A two-helix minibinder against a DUF2845 domain

The binder covered a stretch of strands and loops on a DUF2845 domain-containing protein from Crenobacter cavernae, where alanines, prolines and other nonpolar residues lay among numerous arginines. All structures and effects described here were predicted, and none rests on a binding measurement.

Target: MKRALLALTLVGAATLAEAAVERCYYLRDRHQSVAARLVLEHGRVAGKLAFLPHEKDGRRGRIKPAPLAQGGRAAVRYDYLIEGQRQRRDLIVRVRPDHFAYLDGEWREVPGSVYHERLKNPARARWSAPVPAVSCRLPALRRALEY

Starting binder: PPSEEDFDAFWDIYFRVLDQYRDLLDDDDDDDDDDDDDAAARAARRDALLRLLRRLFEAFWELYYGDDDDDDQ

Co-folded model of the target and the binder:
């Protein structure tokens, strides 16, 4: 007496898990435009990030690869140009499929080789308005990040 | 609650480790003279640094913002 085993087919969720994913984010509100084109790969985030006030000089820069932690959060070093000057901010960001956000508040200068800022009062920082995900082909996003 | 000095210490330590991690990411060059044991050791160090960076950030995040959300208490 012999009964064949019933093969259970396990549904594998494994796909191209290590493939790079490009995500774009853009918001124009009353105070500024925020634009990001980020590449997510191997649990890291990197890319371009711009903060463009409507009637002031903007920040245009990059974040080098940094690890993503739980909730899509990351501590990143944001290196940017403003008025032709190299500057730096240490940011805490949240990168989600539907939005990008950053902790914001009062900023203070810290010692460094370039002008470098950190949150002055991190316990009182608040998440920025969420910056929605958009097509990476959106013309306004492309114009903001053309650098 | 943690001080401004504690916050600066986090950033300084985190980015020092992150720079080491980034250096190991750049060492993915194909050097055929590399010993296989050296390549495996570099990959293990890269993975350990990644785990350390995540633990540092999660500890910092819990310290400042925790699940309780009562930083004004």

The binder's first helix ran from the target's Arg108 and Arg118, across Ala75 and Ile92, to Arg44. Its second helix returned from the target's Pro67 toward Pro122 and ended in an acidic tail. The starting design served as the first running best.

Mutant 1. D8Y/D12W/F15N/L25Q sharply reduced predicted binding. Binder Asp8 had formed salt bridges with the target's Arg108 and Arg118, and Asp12 with Arg118. Binder Phe15 had rested against the target's Val76, Arg77 and Asp90, and Leu25 against Arg44. The mutant could not be placed reliably, plausibly because it lost both charge pairing and nonpolar surface.

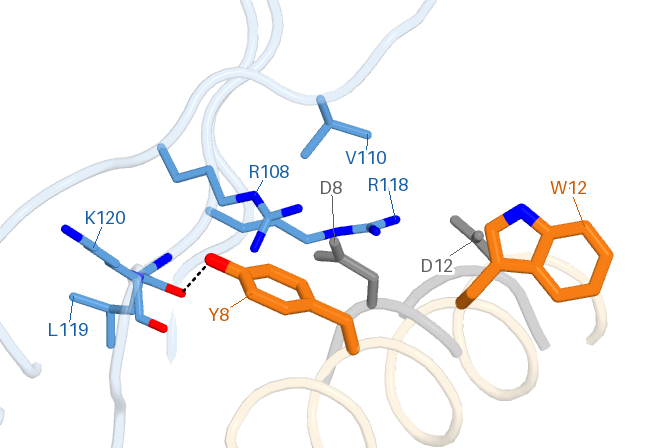
D8Y and D12W near target Arg108 and Arg118, with old side chains gray, new ones orange and target residues blue. These views use one predicted model apiece and draw its polar contacts as dashes; the text goes by what most predictions agree on, which may be fewer bonds.

Mutant 2. L50V left predicted binding essentially unchanged. Binder Leu50 had touched the target's Pro67, and the shorter valine made no lasting contact. That touch apparently contributed little, and the leucine stayed.

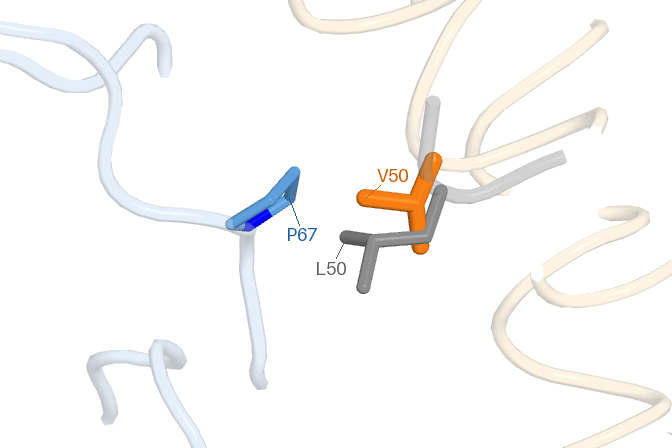
L50V beside target Pro67.

Mutant 3. With D71E, computed binding held about level. Neither acid at this position in the binder's tail engaged the target consistently, so the extra methylene had little to act on. The swap was not kept.

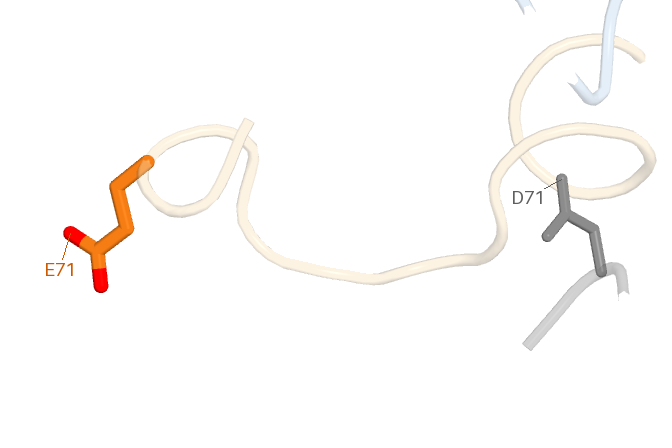
D71E, with the old binder laid onto the new pose and no target residue close enough to draw.

Mutant 4. D8E/Y14H/L25V/E58D scored below the running best. Binder Glu8 preserved the salt bridges to the target's Arg108 and Arg118, His14 stayed on Ala75 and hydrogen-bonded to its backbone, and Asp58 kept a bond to the Gln70 backbone. However, binder Val25 fell short of the target's Arg44, Glu4 lost Arg108, and Phe60 left Ile92. Binder Arg22 also sat near the like-charged target Lys64. These changes may have added up, but no single swap could be blamed.

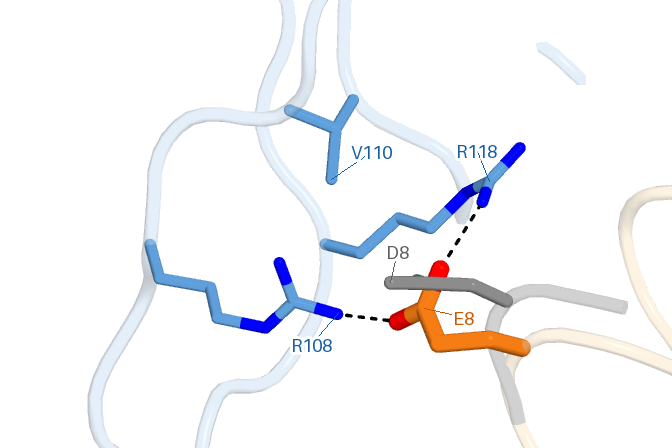
D8E with target Arg108, Val110 and Arg118.

Mutant 5. The predicted effect of W11L/D12S/L18F/Y65A was strongly negative. Binder Trp11 had covered the target's strands around Ala75 and Ile92, while Asp12 paired with Arg118, Leu18 met Ala66 and Pro67, and Tyr65 met Leu103 and Pro122. No dependable binding arrangement emerged, perhaps because the swaps disturbed so many parts of the interface at once.

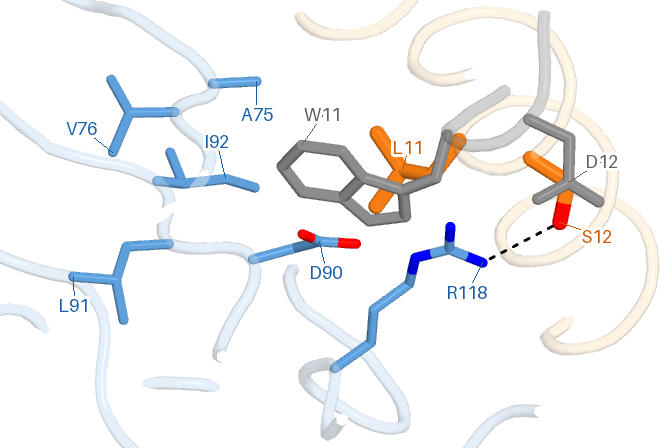
W11L and D12S near target Ala75, Ile92 and Arg118.

Mutant 6. E4W/F7I/D12Y/Y14D was expected to be a much weaker binder. It removed the salt bridges from binder Glu4 to target Arg108 and from binder Asp12 to target Arg118. It also replaced the rings of Phe7, which had lain on the target's Leu119 and Pro122, and Tyr14, which had lain on Ala75. Its position on the target was uncertain, though an aspartate facing a nonpolar alanine would be a likely liability.

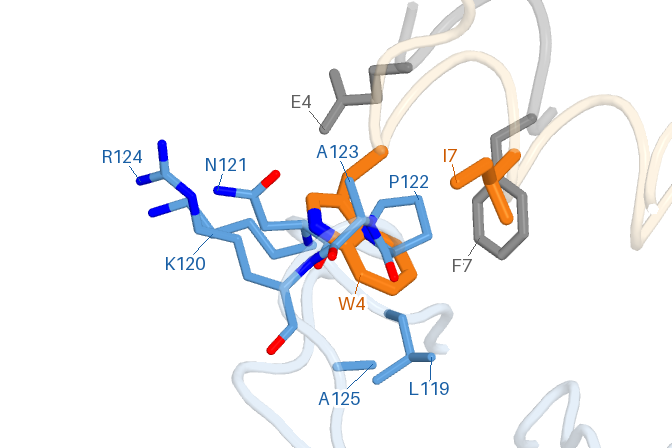
E4W and F7I near target Leu119 and Pro122, with the mutant laid onto the earlier design's pose.

Mutant 7. Y65Q made no appreciable difference to predicted binding. Binder Tyr65 had leaned on the target's Leu103 and Pro122 and hydrogen-bonded to the Pro122 backbone. Glutamine kept only the bond, while binder Tyr14 gained one to the target's Ala75 backbone. The ring at 65 therefore seemed dispensable, although the running best retained it.

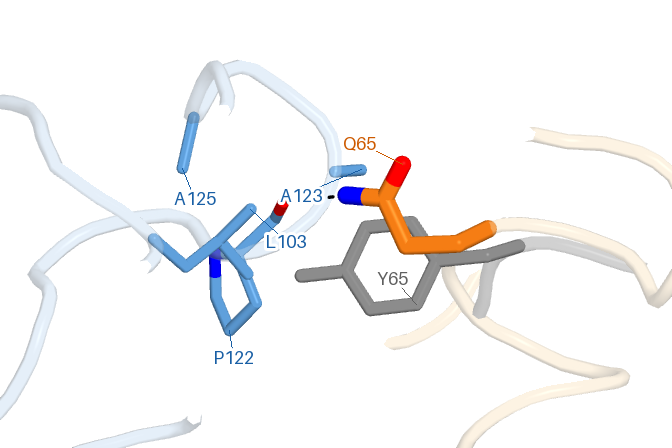
Y65Q with target Leu103 and Pro122.

Mutant 8. Computed binding went down steeply with D12E/R22T/R54N/W61Q. Binder Glu12 still paired with the target's Arg118, but the other new side chains only grazed the surface. Gone were the hydrogen bonds from binder Arg22 to the target backbone at Lys64 and Pro65, and from binder Arg54 to Gly43 and Leu68. So was the broad contact of binder Trp61 with the target's Arg73, Leu103 and Trp127. The binder shifted, and a new salt bridge from its Asp19 to target Arg77 evidently did not compensate.

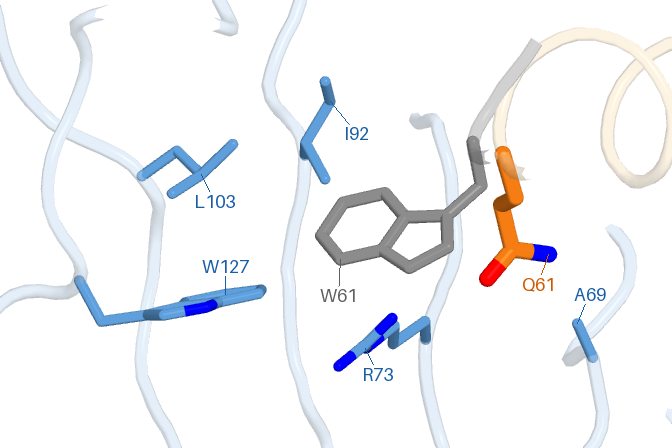
W61Q among target Arg73, Leu103 and Trp127.

Mutant 9. W11M improved predicted binding and became the running best. Binder Trp11 had touched the target's Ala75, Asp90, Leu91, Ile92 and Arg118, whereas methionine kept just Ile92 and Arg118. Nearby, binder Phe7 reached the target's Ile92, and Pro1 and Pro2 met Ala123 and Pro122, although Phe10 left Ala75 and Phe60 left Ile92. A slimmer, flexible nonpolar chain may have let the helix settle more comfortably. A side chain that touches more residues is not necessarily the better fit.

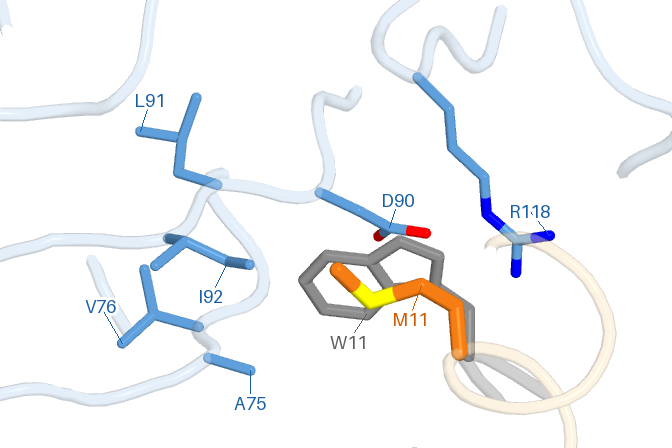
W11M with target Asp90, Ile92 and Arg118.

Mutant 10. D71Q scored about even with the new running best. In that design, binder Asp71 had formed salt bridges with the target's Arg73 and Arg96, which neutral glutamine gave up. Such pairs on an exposed, probably mobile tail may be worth little, since water competes for both charges. Asp71 remained.

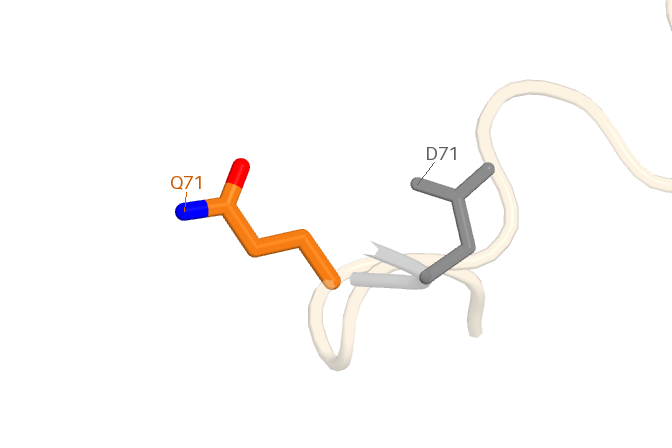
D71Q, with the old binder laid onto the new pose and no target residue near enough to show.

Mutant 11. The predicted effect of Y64W was neutral. Binder Tyr64 had no consistent partner in the running best, and the larger tryptophan reached the target's Pro122. Meanwhile, binder Pro1 and Pro2 lost their contacts with the target's Ala123 and Pro122. This looked like one set of contacts traded for another, and the swap was dropped.

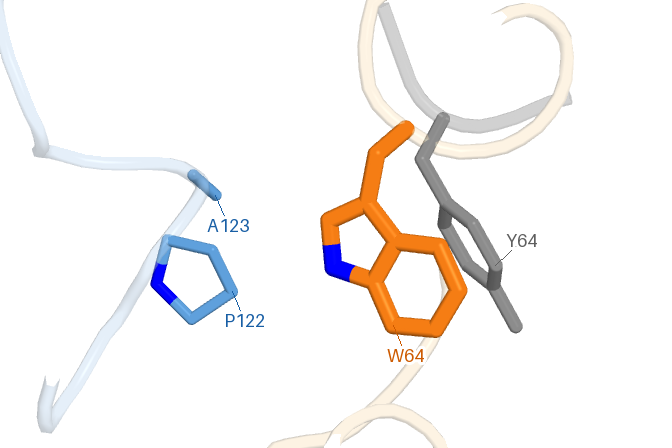
Y64W beside target Pro122 and Ala123.

Mutant 12. P2Q/M11D/R22K/E58Y scored far below the running best and yielded no trustworthy complex. Binder Pro2 had touched the target's Pro122, Arg22 had lain against Lys64, and Glu58 had bonded to the Gln70 backbone. Binder Met11 had rested on the target's Ile92 and Arg118. An aspartate there would bring charge against Ile92 and close to the target's Asp90, a plausible cost that was not tested alone.

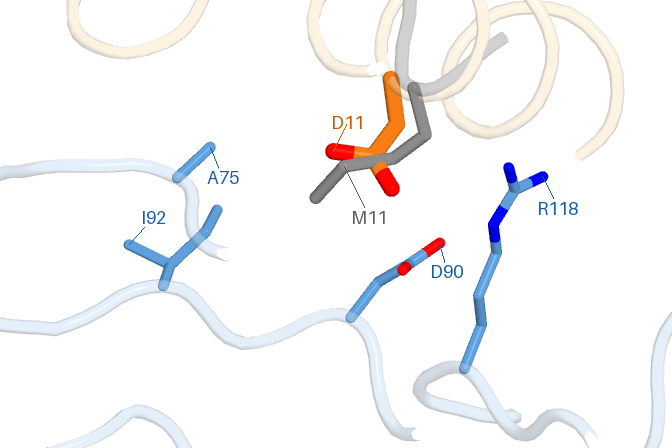
M11D near target Asp90, Ile92 and Arg118, with the mutant laid onto the earlier design's pose.

Mutant 13. Predicted binding was about the same after Q73L. The binder's last residue had brushed the target's Arg96 as glutamine, and as leucine it lay against Trp127. Binder Phe60, Tyr64 and Tyr65 gained contacts while Pro1, Pro2 and Phe7 lost some, so the changes may have cancelled out. The running best kept its glutamine.

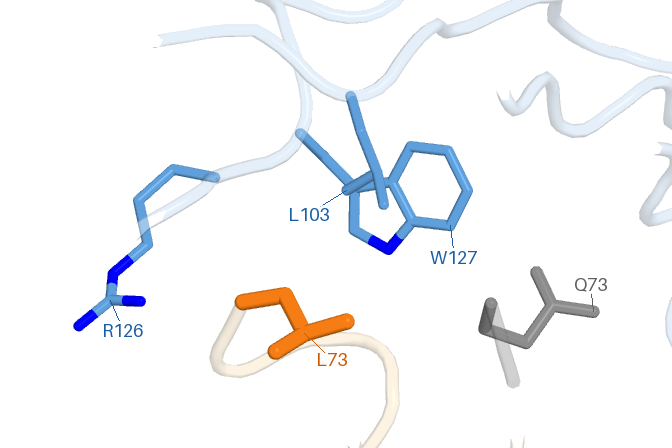
Q73L near target Leu103, Arg126 and Trp127, with the old binder laid onto the new pose.

Mutant 14. Computed binding went up with E4V/R22N/L50H/D69A, and all four swaps were carried forward. Binder Val4 exchanged a salt bridge with the target's Arg108 for nonpolar contact with Pro122. Binder Arg22 had sat near the positive Lys64 and Arg77 of the target, whereas neutral Asn22 hydrogen-bonded to the Pro65 backbone. Binder His50 touched the target's Gly43 as well as Pro67. Binder Ala69 gave up a salt bridge to the target's Arg73 and made a backbone hydrogen bond to Trp127. Relief of charge repulsion and a closer fit along the target's loops were plausible causes, but the credit belonged to the set.

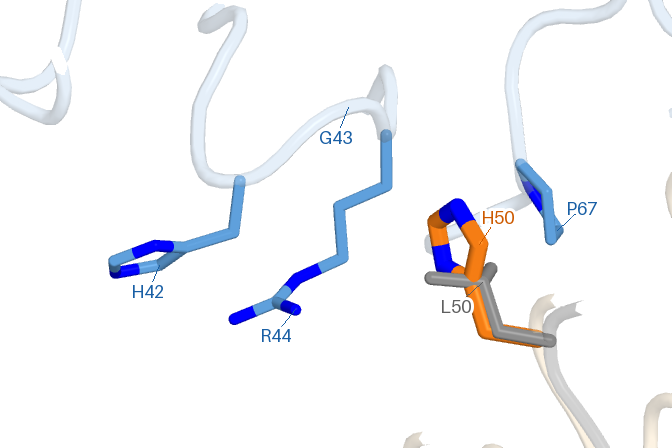
L50H with target Gly43, Arg44 and Pro67.

Mutant 15. D71Q, tried on this new running best, again left predicted binding unchanged. Binder Asp71 had only skimmed the target's Trp127, and glutamine found no regular partner. The swap was not adopted, and as in mutants 3 and 10, the position seemed indifferent to these polar replacements.

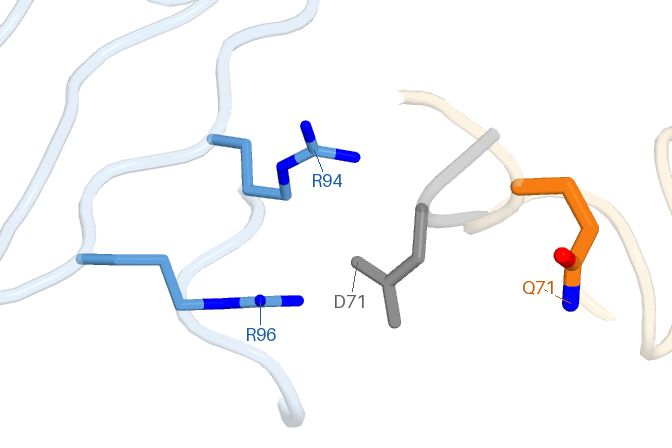
D71Q near target Arg94 and Arg96.

Mutant 16. D70E was expected to bind about as well as the running best. Binder Asp70 had paired with the target's Arg73, Arg94 and Arg96, while glutamate paired only with Arg73. The exact arrangement of these tail salt bridges seemed unimportant, and Asp70 stayed.

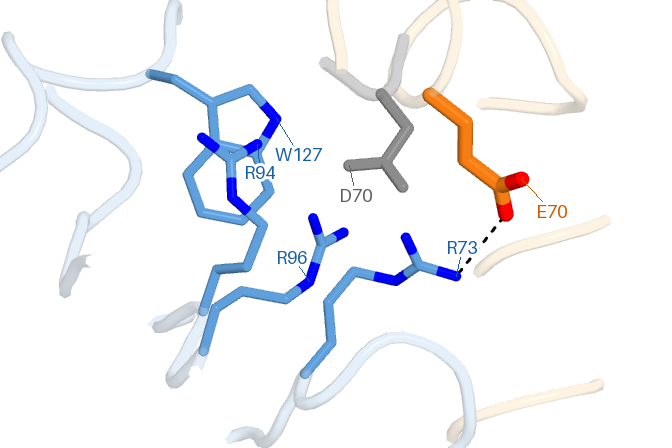
D70E with target Arg73, Arg94 and Arg96.

Mutant 17. Computed binding hardly moved with D72E. Binder Asp72 had made glancing contact with the target's Trp127, and glutamate made none that persisted. With the charge preserved and little contact at stake, the swap offered no advantage and was left out.

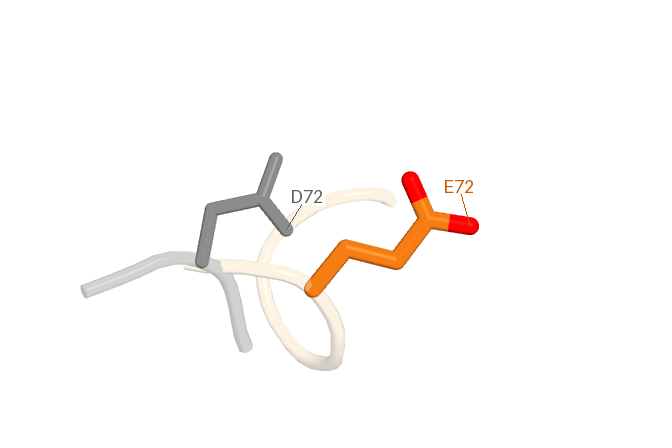
D72E, with no target residue close enough to draw.

Mutant 18. D8Y/Y14A/N22Y/F57E greatly reduced predicted binding, and no reliable placement was found. Binder Asp8 had paired with the target's Arg108 and Arg118, while Tyr14 and Asn22 had bonded to the backbone at Ala75 and Pro65. Binder Phe57 had spanned the target's Ala69, Arg73, Ala74, Ala75 and Ile92. Putting a charge on that largely nonpolar patch was probably costly, though the other swaps could have contributed.

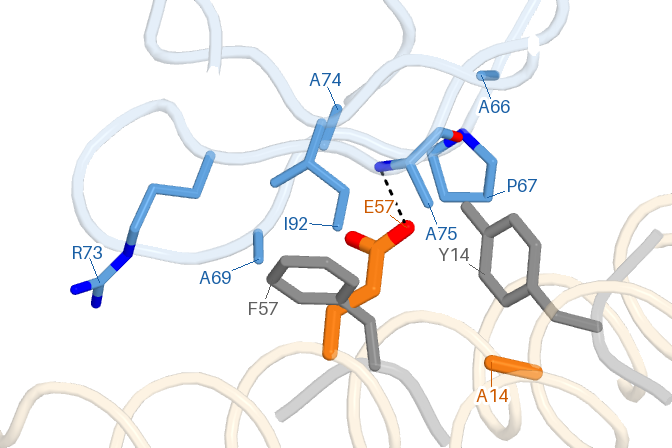
F57E and Y14A near target Ala69, Arg73, Ala75 and Ile92.

The best design overall was mutant 14, which carried E4V/W11M/R22N/L50H/D69A relative to the start. It had a confidently modelled interface and was expected to be a stronger binder than the starting design.

Final binder: PPSVEDFDAFMDIYFRVLDQYNDLLDDDDDDDDDDDDDAAARAARRDALHRLLRRLFEAFWELYYGDDADDDQ

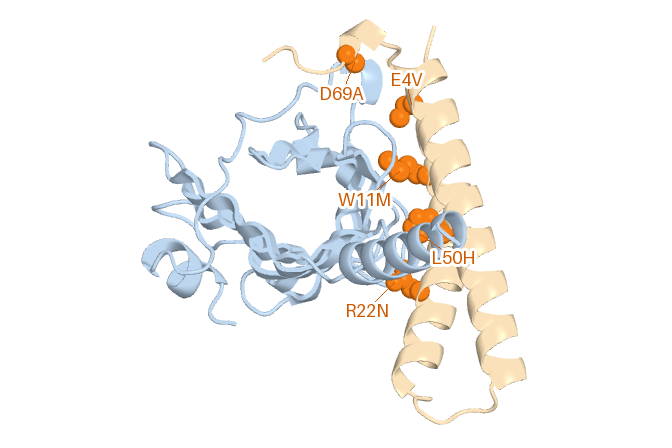
The final complex, with the target pale blue, the binder pale orange and the side chains that differ from the start as orange spheres.

The predictions favored nonpolar cover over the target's Ala75 and Ile92, supplied by binder Phe7, Tyr14, Phe15, Phe57 and Trp61 around a flexible Met11. That methionine was the only swap to improve predicted binding on its own. At the edge, binder Asp8 and Asp12 matched the target's Arg108 and Arg118, and every mutant that removed either charge fared much worse, though always alongside other swaps. Along the target's loops, the favored design used binder Asn22, Arg54 and Glu58 for hydrogen bonds to the backbone, Leu18, Tyr21, Leu25, His50 and Leu53 for close contact, and Val4 against Pro122.

The predictions argued against putting acids on the nonpolar center at binder positions 11, 14 and 57, shrinking Arg54 and Trp61 together, or placing a positive charge beside the target's Lys64, although each warning was inferred from combined swaps. Single swaps at binder positions 50, 64, 65 and 70 to 73 made little difference, so the predictions favored attention to the fit of the central side chains over adjustments to the tail.